# Changing a minibinder for a UspA domain

The target is a UspA domain-containing protein from Actinomycetes: MTVAVAHHDSPEGHAALRAGAELARRLGGDLAILHVLDDDLTGDVEAARLDAGGRVARAIEGLGEEIRHSVHVVAAGGDVAQALIDLSTESDAEMLVIGSRRRSPVGKLLMGSVVQRVVLDSPVPVLVVKP

The starting binder has 66 residues: MKLYYDKNFTDEEIADGAALAEELFGEKPEIDDEGLTFSELISLADEDDSPNLLNSKKKIFKVSKD

The target site includes a hydrophobic strand from Val126 to Val129, flanked by Pro125 and Lys130. Around it lie Leu23, Met95, Met111 and Val119, plus a loop carrying Arg102 and Arg103.

All structures and binding effects here are computed, and only experiments could confirm them. Each candidate is compared with the reference, the best design so far. That is initially the starting binder, which has no reliable modelled placement.

## Leucine 20 to asparagine, leucine 24 to glutamine

What do two amides do in the binder's first helix?

Result: The candidate is predicted to bind worse. Both positions become polar, but neither design docks convincingly, so contacts cannot explain the difference.

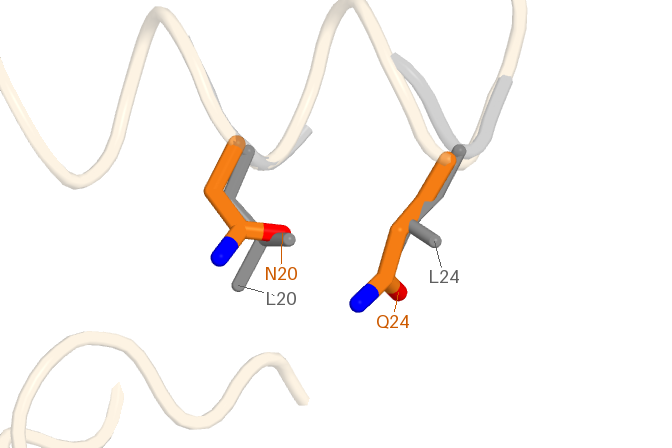
Leucine 20 to asparagine and leucine 24 to glutamine, with the old binder overlaid on the new pose and no target residue near enough to draw; close-ups show old side chains gray, new ones orange and target residues blue. Only one of the repeated predictions is pictured each time, with dashes for its possible hydrogen bonds; some don't hold up in repeat predictions, and the text doesn't count them.

## Leucine 20 to aspartate, leucine 54 to alanine

How does a charged helix residue fare alongside a smaller strand residue?

Result: Predicted affinity decreases. Hydrophobic bulk is again removed, and again there is no dependable pose to interpret.

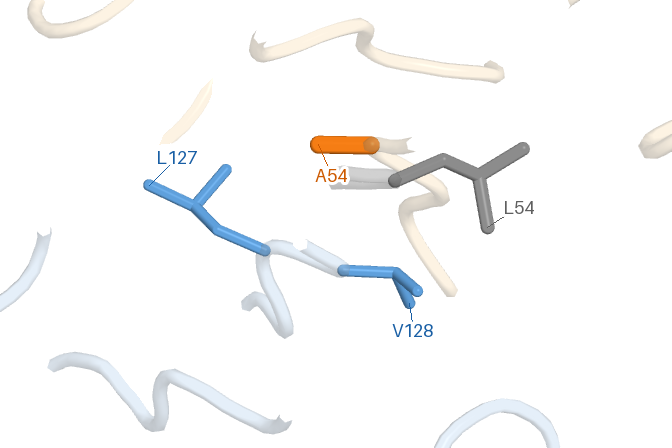
Leucine 54 to alanine near target Leu127 and Val128, with the old binder overlaid on the new pose.

## Glutamate 23 to lysine, glutamate 47 to arginine

What follows from reversing a charge in each helix?

Result: This is a better predicted binder and becomes the reference. A credible pose appears, with binder Lys23 grazing target Met1, Leu27 and Glu94. Shedding negative charge near Glu94 may help, but binder Arg47 sits near the similarly charged target Arg103, and neither change can be credited alone.

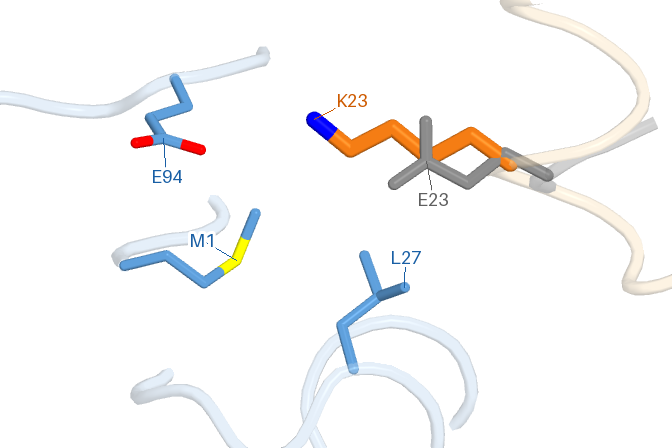
Glutamate 23 to lysine beside target Met1, Leu27 and Glu94.

## Leucine 53 to isoleucine, lysine 58 to arginine

Do conservative swaps in the second strand and following loop matter?

Result: The pair is predicted to be tolerated, without gain, and is not kept. Like leucine, Ile53 rests against target Met111 and Val128 and pairs with the Val128 backbone. Binder Arg58 turns a glancing contact into a hydrogen bond with the target Asp121 backbone.

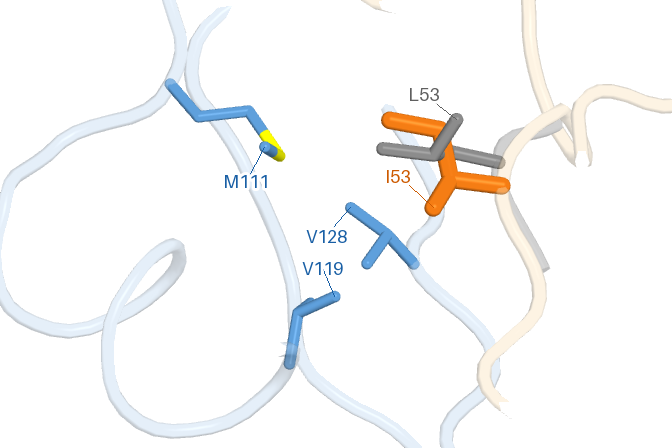
Leucine 53 to isoleucine among target Met111, Val119 and Val128.

## Asparagine 52 to isoleucine

What does a branched hydrophobic residue do in this strand?

Result: Predicted affinity increases, giving a new reference. Asn52 lay against target Leu127. In a shifted pose, Ile52 takes over backbone pairing with target Val128 from binder Leu53, while binder Leu54 pairs with target Val126 and meets Val119. The benefit may come from this realignment of the strands.

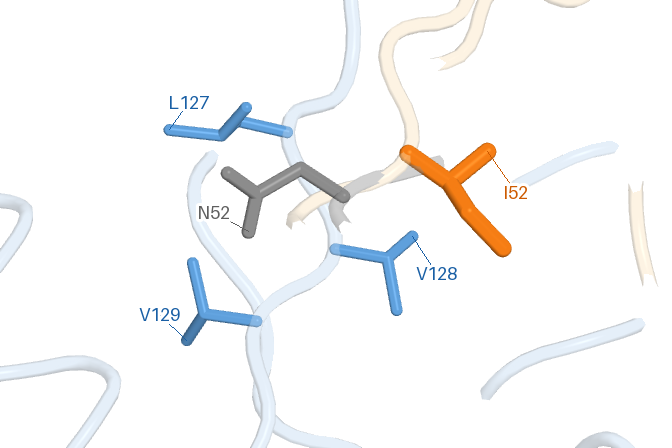
Asparagine 52 to isoleucine beside target Leu127, Val128 and Val129.

## Asparagine 55 to glutamine

Does a longer amide in the strand make a difference?

Result: Predicted binding is about the same, and the reference stays. Asn55 only brushed target Pro125. Gln55 hydrogen-bonds to the backbones of target Val119, Ser122 and Val126. However, the pose moves and binder Phe25 and Leu53 leave target Leu127, perhaps cancelling the gain.

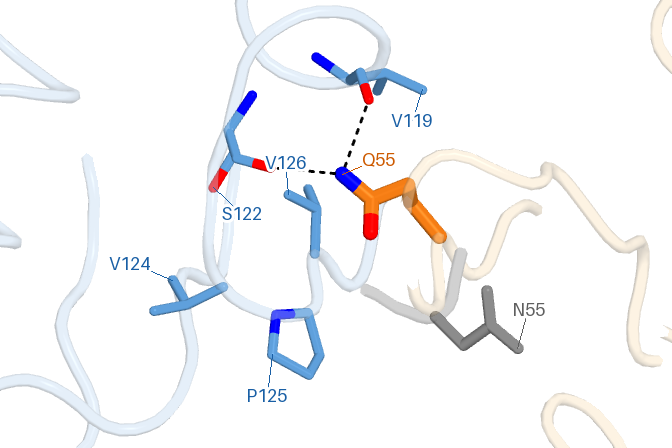
Asparagine 55 to glutamine with target Val119, Ser122 and Val124 to Val126.

## Leucine 20 to valine, leucine 24 to lysine, serine 56 to leucine, lysine 58 to tyrosine

How does the binder respond to changes across helix, strand and loop?

Result: It is predicted to bind far more weakly and no longer docks reliably. In the reference, binder Leu20 covers target Pro125, Leu24 meets target Met95, and Lys58 bonds to the target Ser122 backbone. A charge at hydrophobic position 24 is a plausible culprit, though it is not tested alone.

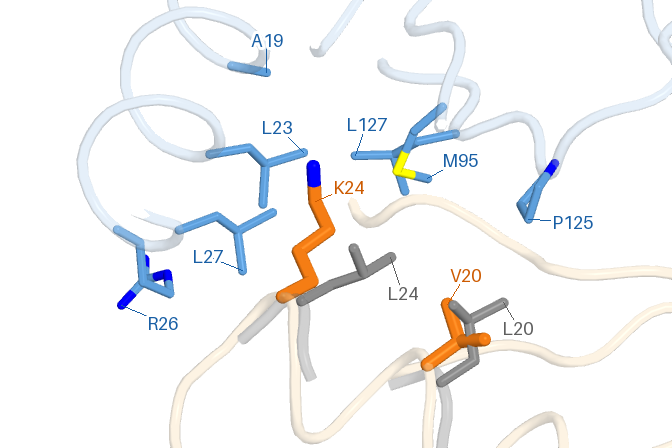
Leucine 20 to valine and leucine 24 to lysine, overlaid on the earlier pose near target Leu23, Arg26, Met95, Pro125 and Leu127.

## Leucine 20 to tyrosine, aspartate 48 to valine

What about an aromatic helix residue with a hydrophobic loop residue?

Result: The candidate is a poorer predicted binder. Tyr20 keeps the target Pro125 contact and bonds to the Glu94 backbone, while binder Val48 makes a new backbone bond to target Lys130. The accompanying shift removes binder Phe25 from target Leu127 and breaks binder Asp46's salt bridge to Lys130, which may outweigh those additions.

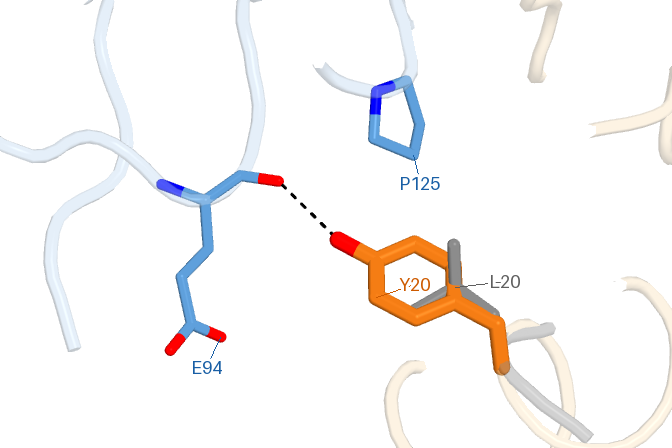
Leucine 20 to tyrosine near target Glu94 and Pro125, with the old binder overlaid on the new pose.

## Leucine 20 to phenylalanine

How does a plain ring perform here?

Result: Predicted affinity is essentially unchanged, so leucine stays. Both side chains lie against target Pro125, suggesting that either supplies suitable nonpolar surface.

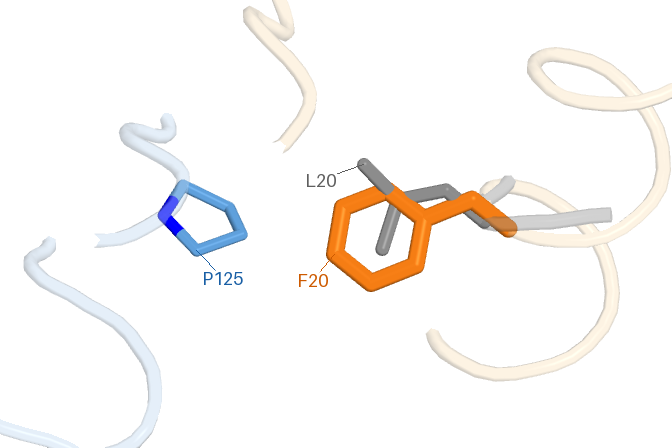
Leucine 20 to phenylalanine against target Pro125.

## Leucine 53 to glutamine

What happens with a polar side chain mid-strand?

Result: The change is predicted to be damaging. Leu53 touched target Leu127, whereas Gln53 pairs with Val128 and sits against it and Met111. Burying an amide among these hydrophobic residues is probably costly. The salt bridge from binder Asp46 to target Lys130 also disappears.

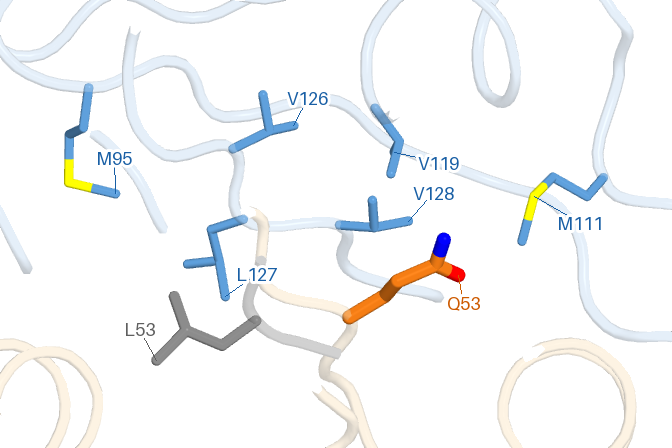
Leucine 53 to glutamine among target Met95, Met111, Val119 and Val126 to Val128.

## Aspartate 46 to asparagine

Does this charge in the second helix matter?

Result: The candidate is predicted to bind more weakly. Asp46 formed salt bridges with target Arg103 and Lys130, while neutral Asn46 simply rests on target Leu109. The shapes are similar, so lost charge attraction is the likely cause.

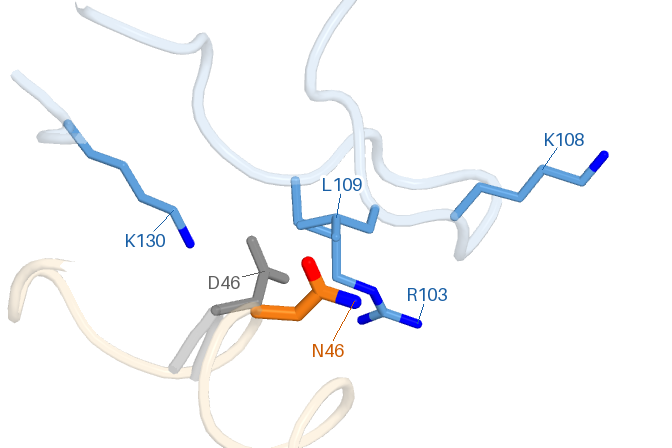
Aspartate 46 to asparagine near target Arg103, Lys108, Leu109 and Lys130.

## Phenylalanine 25 to isoleucine

What does trading a ring for a branched chain do in the first helix?

Result: Predicted affinity decreases sharply. Phe25 pressed against target Leu127, but Ile25 merely skims target Arg26. Binder links to target Lys130 and Ser122 go too, suggesting that the ring's reach helps seat the whole binder.

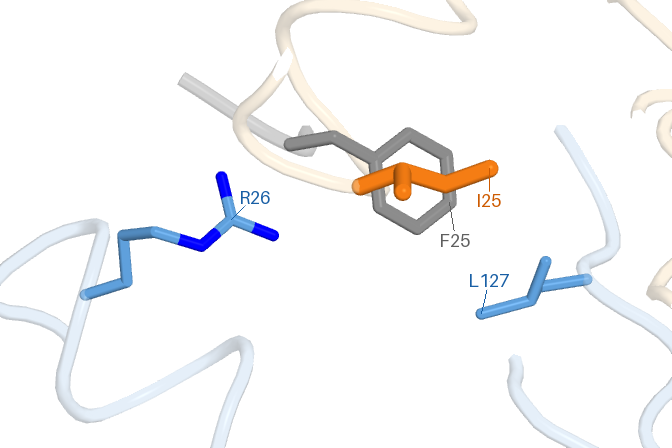
Phenylalanine 25 to isoleucine near target Arg26 and Leu127.

## Serine 43 to glutamate, proline 51 to alanine, isoleucine 52 to aspartate, asparagine 55 to glutamine

How do these second-helix and strand changes combine?

Result: The candidate is predicted to bind more tightly and becomes the reference. The pose shifts, returning backbone pairing with target Val128 to binder Leu53. Binder Asp52 lies against target Leu127 and Val129, Ala51 gives up proline's Leu127 contact, and Glu43 has no lasting partner.

Binder Gln55 again bonds to the target Val119, Ser122 and Val126 backbones. It brought no gain alone, so the improvement may depend on the combination.

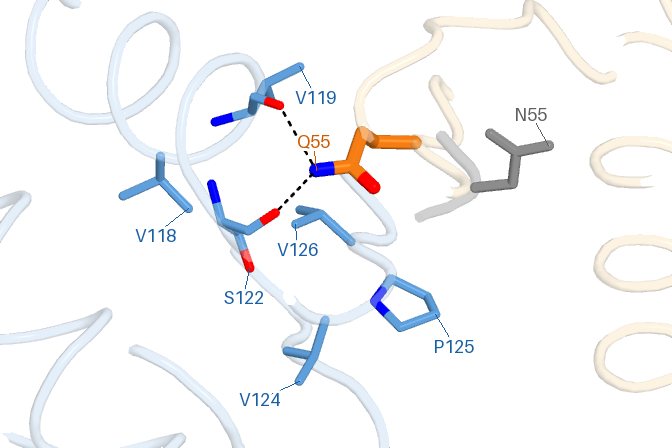
Asparagine 55 to glutamine with target Val118, Val119, Ser122 and Val124 to Val126.

## Serine 56 to phenylalanine, aspartate 66 to asparagine

What comes of a strand aromatic and a neutral last residue?

Result: The pair is predicted to be advantageous and is carried forward. Ser56 had no stable contact, while Phe56 lies on target Pro125, whose nonpolar ring suits an aromatic partner. Binder position 66 stays uninvolved, making Phe56 the likelier contributor, though it is not isolated.

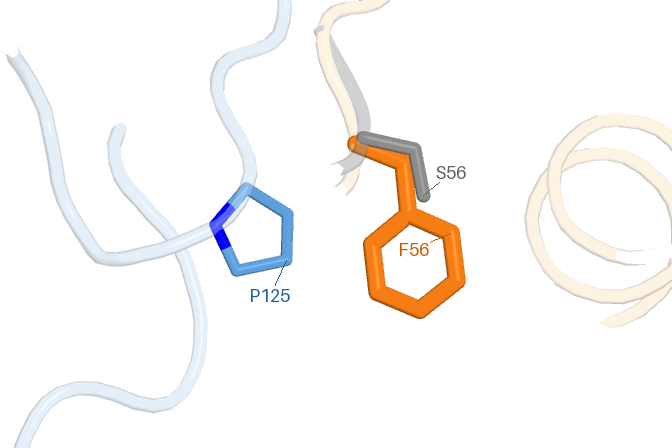
Serine 56 to phenylalanine against target Pro125.

## Leucine 20 to tyrosine

How does tyrosine fare alone in the current reference?

Result: The candidate is predicted to bind better and is kept. Tyr20 covers target Pro125 as leucine did, and binder Lys58 gains a bond to the target Asp121 backbone. The contacts do not clearly explain the gain. Tyrosine's earlier setback may reflect the accompanying Val48 or the different surrounding sequence.

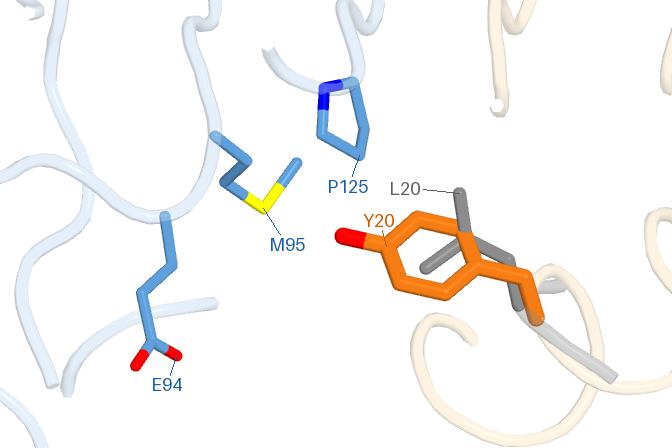
Leucine 20 to tyrosine near target Glu94, Met95 and Pro125.

## Alanine 21 to valine, aspartate 49 to proline

What is the effect of a bulkier helix residue and a stiffer loop?

Result: Predicted affinity holds level, and neither change is adopted. Binder position 21 makes no steady contact either way. Pro49 forfeits aspartate's salt bridge to target Arg102, suggesting that this bridge is dispensable.

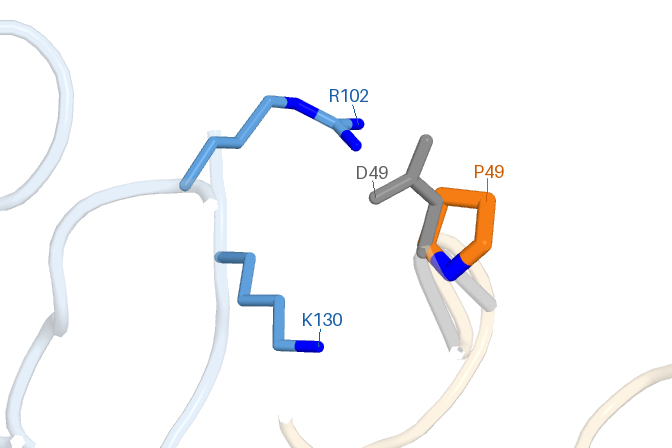
Aspartate 49 to proline near target Arg102 and Lys130.

## Glutamate 40 to glutamine

Does neutralizing this second-helix residue register?

Result: The candidate is predicted to bind about equally well, so the reference stands. Neither side chain engages the target consistently.

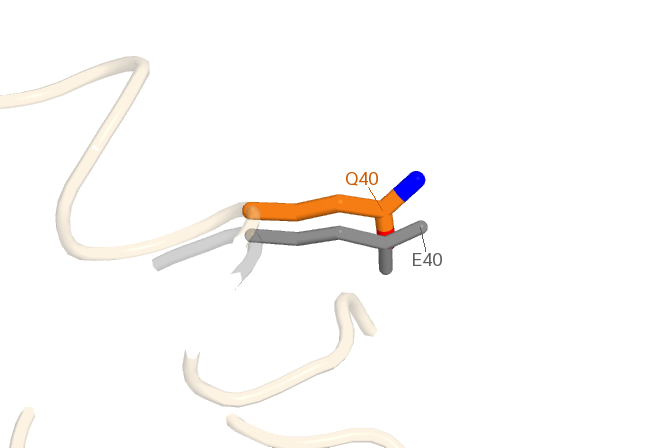
Glutamate 40 to glutamine, with no target residue near enough to draw.

## What the predictions favor

The best design is: MKLYYDKNFTDEEIADGAAYAEKLFGEKPEIDDEGLTFSELIELADRDDSADLLQFKKKIFKVSKN

It carries Tyr20, Lys23, Glu43, Arg47, Ala51, Asp52, Gln55, Phe56 and Asn66. It is predicted to bind far better than the start, with a confidently modelled interface.

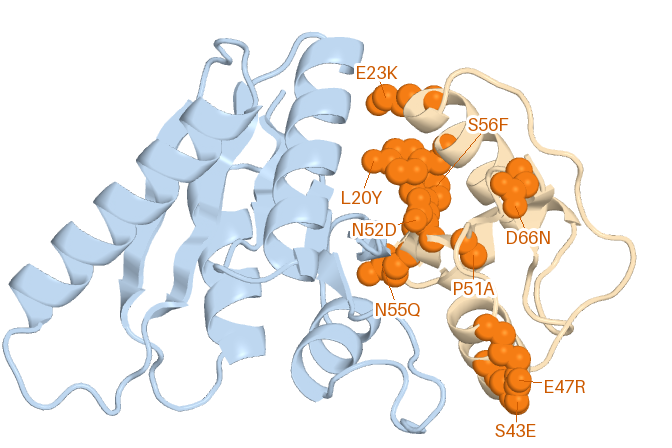
The final complex, with the target pale blue, the binder pale orange and side chains that differ from the start as orange spheres.

The predictions favor a binder strand that pairs with the target's own, through position 53 at Val128 and position 55 at Val126. Position 53 suits a hydrophobic side chain, while Gln55 and Lys58 offer hydrogen bonds to the target backbone between Val119 and Ser122.

Around that strand, the models favor binder Phe25 on target Leu127, Leu24 against target Leu23 and Met95, and the aromatics Tyr20 and Phe56 at target Pro125. Aspartate is preferred at binder position 46, although its salt bridges do not persist in the final pose. The charges at binder positions 40 and 49 appear optional.

The predictions argue against isoleucine at binder position 25, glutamine at 53 and asparagine at 46. Polar replacements for Leu24 also look risky, though they are only tested alongside other changes.